Mutating a minibinder against a restriction modification specificity subunit

The target is the DNA specificity subunit of a restriction modification system from Lactobacillus amylovorus, or possibly one domain of it. Its site consists of a helix bearing tyrosines, alanines and lysines, together with nearby strands and loops.

Target sequence: MIKKFDEVFVDKTRLGKKIPKEEYKKKGKYIIIDQGKDKIAGFTDNEDGIFTDVPTIIFGDHTRIIKYIDKPFFLGADGVKVLKSKINNANYKYLYYALKAAYIPNTGYNRHFKWLKKVSINYPSFEKTKTNC

Starting binder, 74 residues: QSSEMAEMMMEFLQQMFERALALMIRNGQSDDEELERFLKMFQRMQRLFQLFNGEMDEEEFLRELREELDEEEQ

A model of the two together, with the target as the first chain:
């Protein structure tokens, strides 16, 4: 069934704490996820404000990079959007690859979340029906 | 105009990708490496389609392909 972005996703960015870039450590208890190319931007020993509702999908507003995160994490400084699904028992692996396949225009150094929000996704049932192997 | 037809074809191709992706995941016959390879194949097809329709120039196409090949050597 084809669904609009806002029927599939909800922005939960406010539920995660942002760590300033100058506070990133090379080692630490918890990972930091930002909008950069590396899956993990750094580490922190901060205990308060960790985002725990995983798996989740991360969108880099300036970079258009999309990440699949399955461990609790802190947010990087800016540009990170944390996406959860409105779909009950959503298949986050499917949503991740479907979003990565969607076209988002590259408008240079600009915010791109507004274009991501215009994407539509076909979301089928993942419940196995009677086997047709 | 032909750009509208190109957009319709790209939407159709994306829907076909989504159906195939769903089948791969539903059947449990794909790990992350296989899904990533399938995605990259589709993205190369999208860029080729954009090149033929004049939506991507040759320099941009080659630059993106080079970046992708460099990532595979990692």
């Amino acid at each position: 069934m084809i669904k609009k972005f806002d029927e599939v996703f909800v922005d939960k960015t406010r539920l995660g704490k942002k760590i300033p870039k100058e506070e990133y450590k090379k080692k630490g208890k918890y990972i930091i996820i930002d909008q950069g190319k590396d899956k993990i931007a750094g580490f922190t020993d901060n205990e308060d404000g960790i985002f725990t509702d995983v798996p989740t999908i991360i969108f880099g507003d300036h970079t258009r990079i999309i990440k699949y995160i399955d461990k609790p994490f802190f947010l990087g400084a800016d540009g990170v959007k944390v996406l959860k699904s409105k779909i009950n028992n959503a298949n986050y692996k499917y949503l991740y690859y479907a979003l990565k396949a969607a076209y988002i225009p590259n408008t240079g150094y600009n915010r791109h979340f507004k274009w991501l929000k215009k994407v539509s996704i076909n979301y089928p049932s993942f419940e196995k029906t009677k086997t047709n192997c | 105009q032909s750009s509208e037809m190109a957009e319709m074809m790209m939407e159709f191709l994306q829907q076909m990708f989504e159906r195939a992706l769903a089948l791969m995941i539903r059947n449990g016959q794909s790990d992350d490496e296989e899904l990533e390879r399938f995605l990259k194949m589709f993205q190369r097809m999208q860029r080729l389609f954009q090149l033929f329709n004049g939506e991507m120039d040759e320099e941009e196409f080659l630059r993106e392909l080079r970046e992708e090949l460099d990532e595979e050597e990692q």

The binder's first helix runs across target Y94, A98, A101 and A102 and reaches the stretch from N122 to F126. Its second helix lies along target K93, Y97, K100 and A101. However plausible they seem, all the structures and binding effects here are predictions rather than measurements. Each trial mutates the running best, initially the starting binder, and is compared with it.

Trial 1. What happens when R26M replaces an arginine in the binder's first helix with methionine? Result: computed binding stays about the same. The arginine hydrogen bonds to the backbone of target S125, whereas methionine rests against target F126. A nonpolar contact may be compensating for the lost polar one. The running best keeps R26.

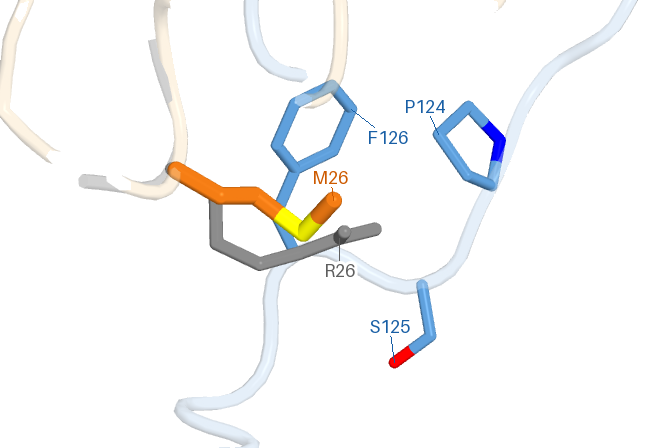
R26M beside target P124, S125 and F126, with the old side chain in gray, the new one in orange and target residues in blue. These views use one predicted model apiece and draw its polar contacts as dashes; the text counts only contacts that most of the models share.

Trial 2. How does the second helix respond to E36L? Result: a large predicted loss, and the mutation is dropped. The glutamate forms a salt bridge with target K100. Leucine cannot do so and only grazes target Y97, and the binder shifts on the target. This suggests that the glutamate helps position the binder, though it does not separate losing a charge from introducing a nonpolar group.

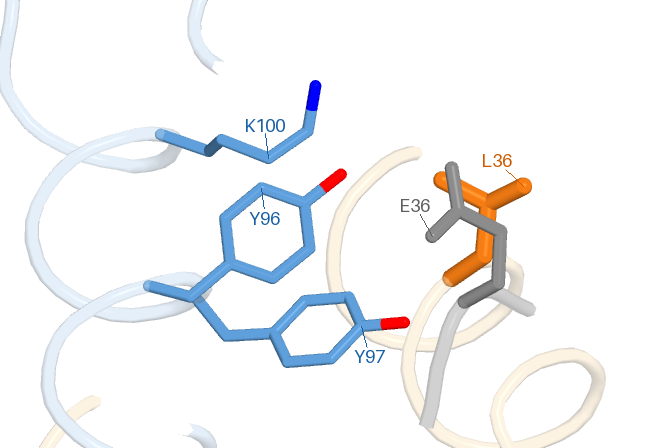
E36L with target Y96, Y97 and K100.

Trial 3. What follows from E18Q, which turns an acid in the first helix into an amide? Result: predicted affinity rises, and this becomes the running best. Glutamate hydrogen bonds to the backbone of target N122. Glutamine keeps that bond, adds one to the backbone of target S120 and touches target A98, while binder Q15 also gains a bond to the S120 backbone. An amide can both donate and accept hydrogen bonds, which probably suits this strand better than a carboxylate that only accepts.

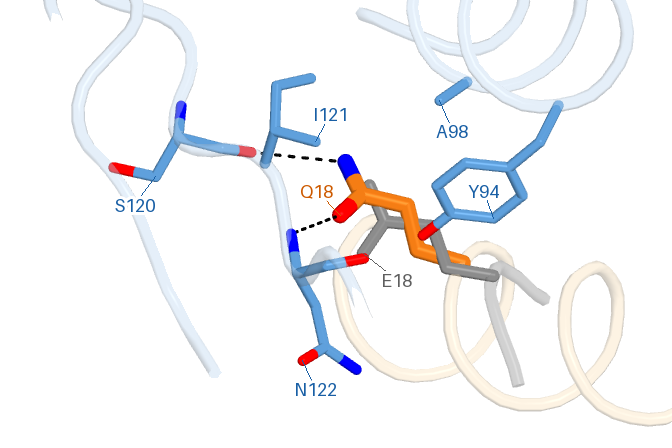
E18Q among target Y94, A98, S120, I121 and N122.

Trial 4. Does shortening a second-helix leucine with L35V make a difference? Result: predicted affinity holds roughly level, and L35 stays. Leucine lies against target K93 and Y97, while valine reaches only the tyrosine. Binder L21 also loses touch with target A98, and binder A22 with target Y94. The interface apparently tolerates some loosening here.

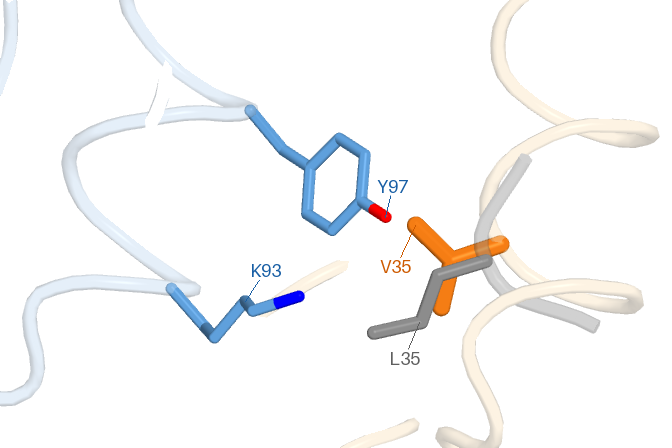
L35V next to target K93 and Y97.

Trial 5. What if E36R reverses the charge at binder position 36? Result: little change in computed binding, so E36 remains. In the present running best, the glutamate leans on target Y97 and hydrogen bonds to it. Arginine merely brushes that ring, and binder Q14 loses contact with target A102. A negative charge therefore seems dispensable. A long polar side chain may suit this spot better than leucine, although leucine was tried before E18Q was in place.

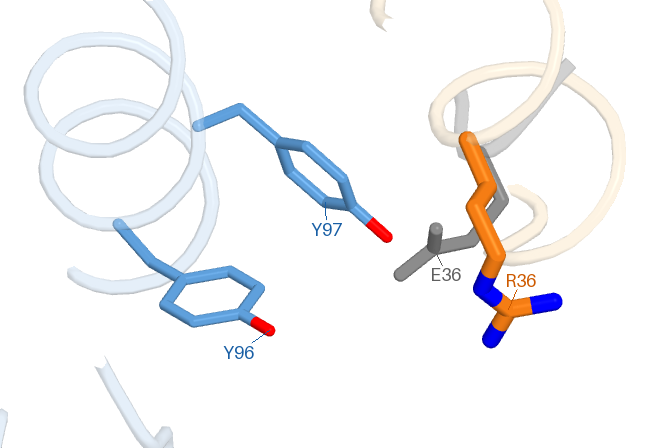
E36R near target Y96 and Y97.

Trial 6. How does L35A fare, leaving only a methyl group at this position? Result: computed binding goes down, and the leucine is retained. Alanine still touches target Y97 but not K93, and binder L21 parts from target A98. Valine lost these contacts too, so they do not explain the difference. Perhaps alanine simply covers too little of the tyrosine ring.

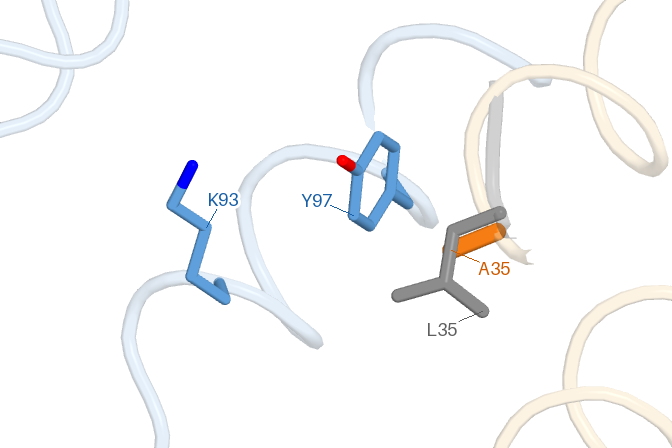
L35A alongside target K93 and Y97.

Trial 7. What comes of Q14L, a nonpolar replacement in the first helix? Result: predicted affinity decreases, and the mutation is set aside. Glutamine touches target A102, and leucine touches both A101 and A102. Meanwhile binder Q18 exchanges its hydrogen bond to the backbone of target S120 for one to the backbone of target A98. Disturbing this neighbour may cost more than the added packing returns.

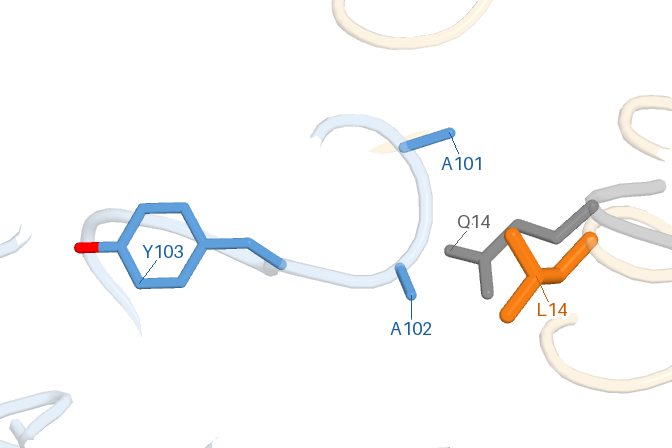
Q14L with target A101, A102 and Y103.

Trial 8. What does a longer side chain do in the first helix, as in A22M? Result: a predicted loss, so A22 stays. Alanine nestles among target Y94, P124 and F126, while methionine keeps the proline and phenylalanine but loses Y94. The likely reading is that the surfaces approach too closely here to house a long side chain comfortably.

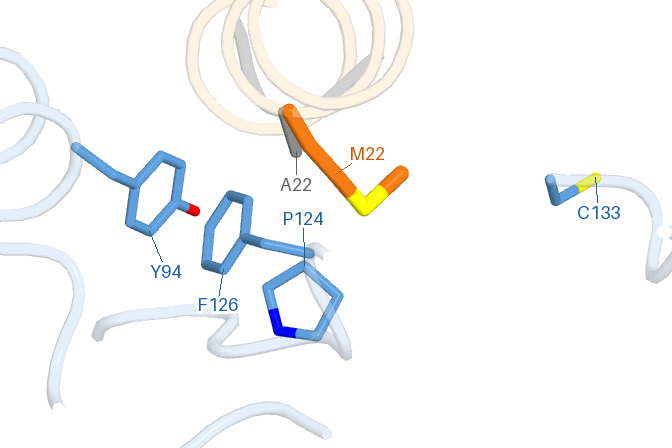
A22M among target Y94, P124, F126 and C133.

Trial 9. And what of A22S, which adds a hydroxyl at the same place? Result: predicted affinity is essentially unchanged, as is the running best. Serine meets target Y94, P124 and F126 just as alanine does. Taken with the methionine trial, this suggests that small size matters more here than strictly nonpolar character.

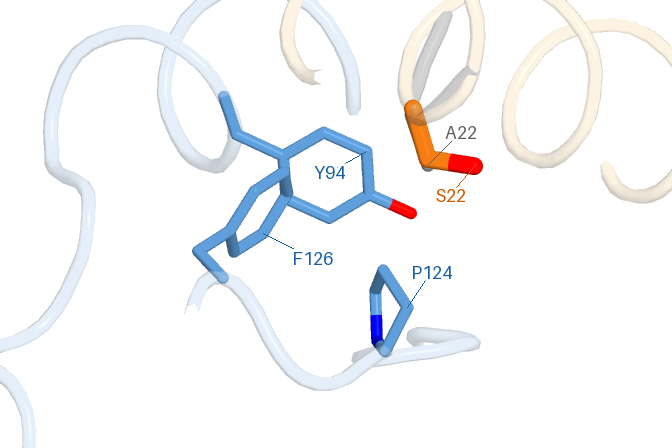
A22S beside target Y94, P124 and F126.

Trial 10. One helical turn along, how does I25M affect things? Result: computed binding hardly moves, and I25 is kept. Isoleucine sits against target Y94 and F126, and the more flexible methionine against K93 and Y94. Binder L21 loses its contact with target A98, as does binder L35 with target K93. Either medium-sized nonpolar side chain seems able to serve this patch.

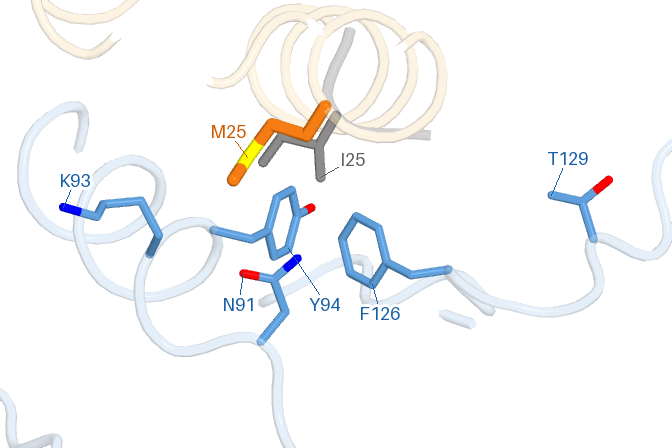
I25M with target N91, K93, Y94, F126 and T129.

Trial 11. What happens when Q18W sets a large aromatic ring beside the target strand? Result: predicted affinity falls, and Q18 remains. Tryptophan contacts target A98, S120, I121 and N122 and hydrogen bonds to the A98 backbone. However, the glutamine's bonds to the S120 and N122 backbone disappear, along with the bond from binder Q15 to S120. Binder Q14 also trades contact with target A102 for a bond to the backbone of target A101. Broader contact seems a poor substitute for hydrogen bonding to the strand.

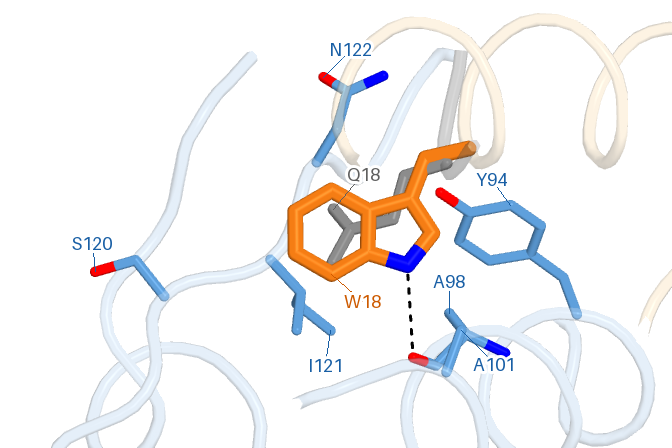
Q18W among target Y94, A98, A101, S120, I121 and N122.

Trial 12. What is the joint effect of R19A in the first helix and L35Q in the second? Result: computed binding goes down, and neither is carried forward. Binder position 19 only skims target N122 before and after. At position 35, glutamine keeps target Y97 but loses K93. The backbone of binder D32 gains a hydrogen bond to target Y97, while binder L21, R26 and E36 lose packing against target A98, F126 and Y97, respectively. A polar group in the leucine's place is a plausible cause, but R19A cannot be excluded.

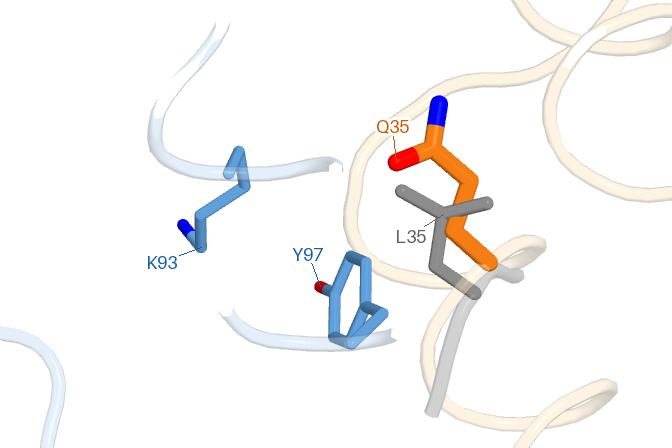
L35Q next to target K93 and Y97.

Trial 13. How about S30T in the binder's connecting loop, together with D32Q in its second helix? Result: no clear predicted gain or loss, and the running best stands. The backbone of S30 hydrogen bonds to target K93, and D32 forms a salt bridge with the same lysine. After mutation, T30 has no lasting contact and Q32 scarcely reaches target Y97. These links to K93 may contribute little, perhaps because water competes well for them.

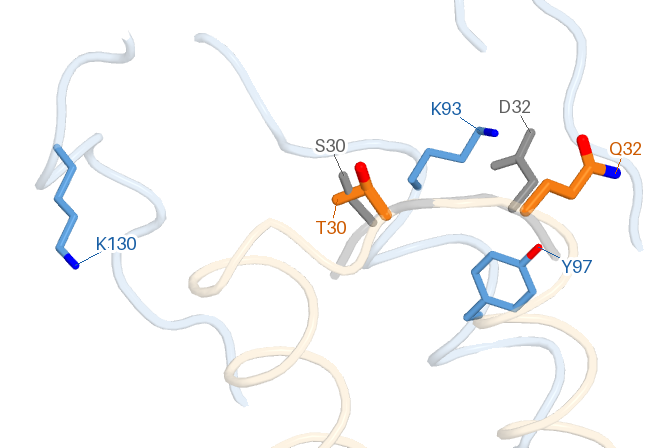
D32Q and S30T with target K93, Y97 and K130.

Trial 14. What do the aromatic mutations I25W and E36F do together? Result: predicted affinity decreases, and both are discarded. Tryptophan keeps the isoleucine's contacts with target Y94 and F126 and adds N91 and K93, but binder R26 loses its hold on target S125 and F126. Phenylalanine gives up the glutamate's hydrogen bond to target Y97 and hardly meets the ring. A new hydrogen bond appears between binder E55 and target Y103. Crowding near position 25, lost polarity at position 36, or both could be responsible.

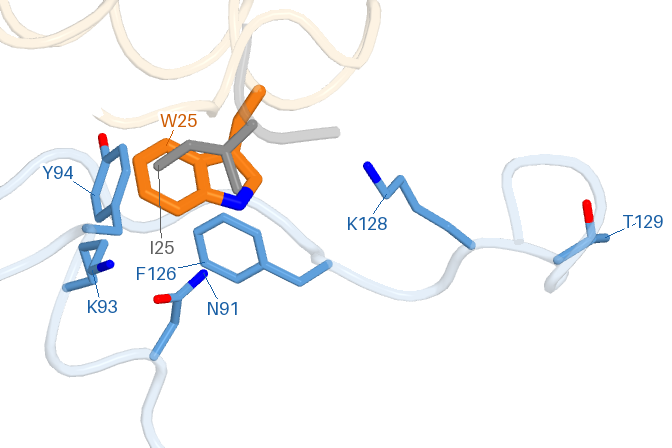
I25W among target N91, K93, Y94, F126, K128 and T129.

Trial 15. What follows when Q14Y is paired with E60T in the binder's third helix? Result: predicted affinity increases, and both mutations enter the running best. Where glutamine touched only target A102, tyrosine lies against A101, A102 and V119 and hydrogen bonds to the A98 backbone. Binder Q18 keeps its strand bonds, gains a hydrogen bond to target Y94 and settles against target I121 and N122. Position 60 makes no persistent contact in either form. Tyrosine is thus the likelier contributor, since it adds packing without the disruption seen with leucine, but neither mutation is tested alone.

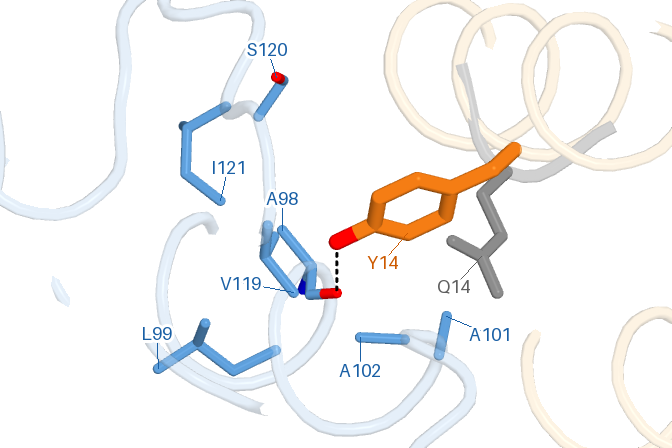
Q14Y with target A98, A101, A102, V119 and their neighbours.

Trial 16. Do Q1S at the binder's amino terminus and M10Q in its first helix alter the picture? Result: computed binding is much as before, and neither is adopted. Neither position engages the target consistently, before or after mutation, which fits the lack of effect.

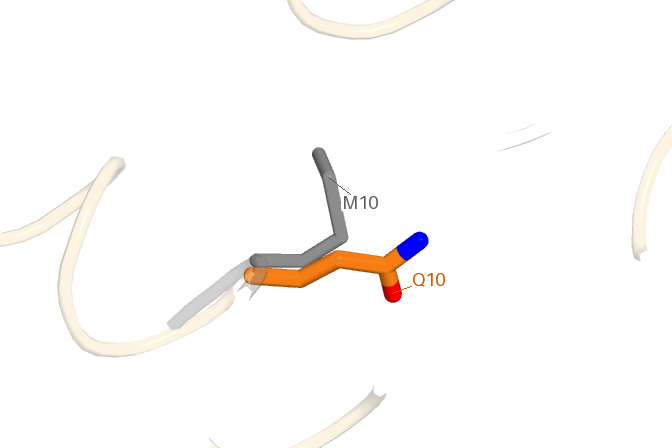
M10Q, with no target residue near enough to be drawn.

Trial 17. What if S30T is combined with L39M in the second helix? Result: predicted affinity remains about level, so S30 and L39 stay. This time threonine preserves the binder's backbone bond to target K93, and methionine covers target Y97, K100 and A101 as leucine does. Binder D32 gains hydrogen bonding to target Y97 as binder E36 loses it, and binder Q46 loses its bond to the backbone of target A101. The packing is conserved, and the polar changes may roughly cancel.

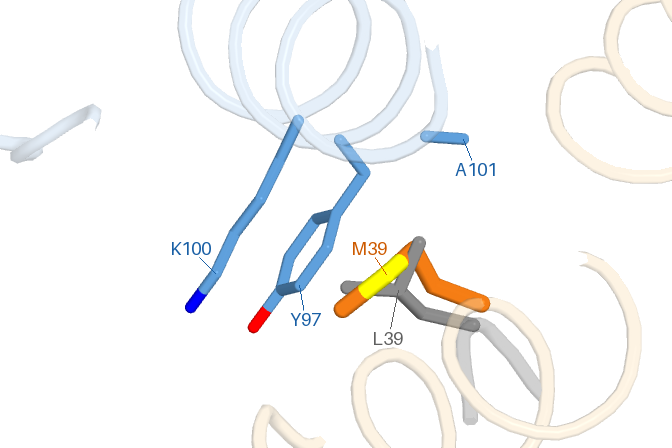
L39M beside target Y97, K100 and A101.

Trial 18. Further along the second helix, what does Q46L do? Result: computed binding shows no real change, and Q46 is retained. Glutamine hydrogen bonds to the backbone of target A101, whereas leucine makes only glancing contact with A101 and Y103. Binder M10 now meets target Y103, and binder Y14 rests against target A98. Either the hydrogen bond is worth little or the new packing offsets its loss.

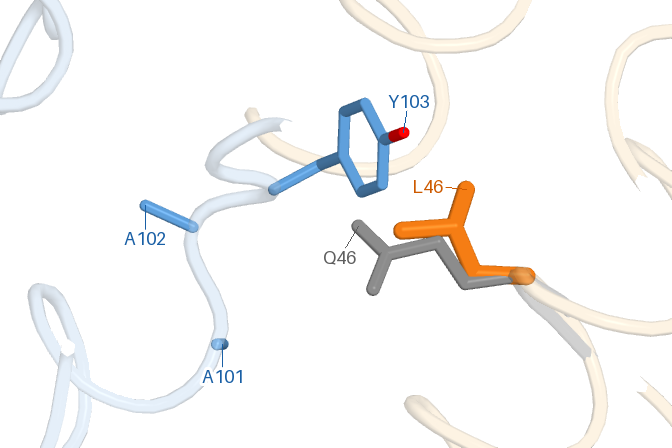
Q46L near target A101, A102 and Y103.

The best design overall comes from trial 15 and carries Q14Y, E18Q and E60T. Its predicted affinity is higher than that of the starting binder, and its interface is modelled with confidence.

Final binder: QSSEMAEMMMEFLYQMFQRALALMIRNGQSDDEELERFLKMFQRMQRLFQLFNGEMDEETFLRELREELDEEEQ

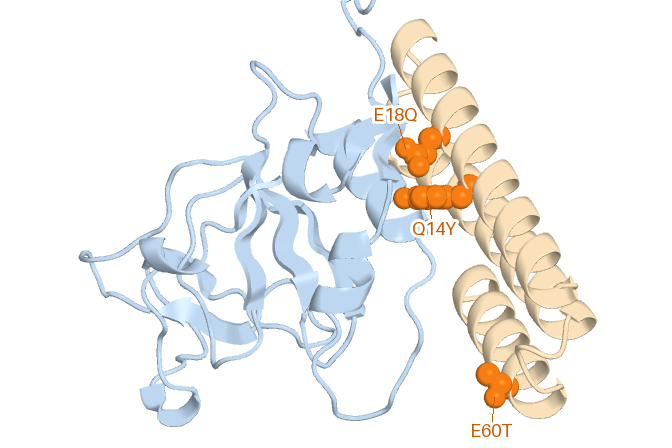
The whole final complex, with the target in pale blue, the binder in pale orange and the side chains that differ from the start as orange spheres.

What, then, does this target want from a binder? The predictions favor a first helix that hydrogen bonds to the target backbone at S120 and N122, through glutamine at binder position 18 with support from Q15. They also appear to favor tyrosine at binder position 14, lying against target A101, A102 and V119 and bonding to the A98 backbone, with the caveat that it arrived alongside E60T.

Around these, binder F17, L21, A22, I25, L35, L39 and F42 form a nonpolar face over the target helix and the loop bearing P124 and F126. The predictions favor a small residue at binder position 22, a medium nonpolar one at 25, and leucine or valine at 35, while leucine or methionine serves at 39. Positions 17, 21 and 42 were never varied. Position 36 does best with a long polar side chain of either charge, and the polar contacts at 26, 30, 32 and 46 look replaceable.

The predictions argue against leucine at binder positions 14 and 36, tryptophan at 18, methionine at 22 and alanine at 35. Glutamine at 35, tryptophan at 25 and phenylalanine at 36 are also suspect, though each was tried only in a pair. On this surface, added bulk seems to help only where it leaves the neighbouring hydrogen bonds to the target backbone intact.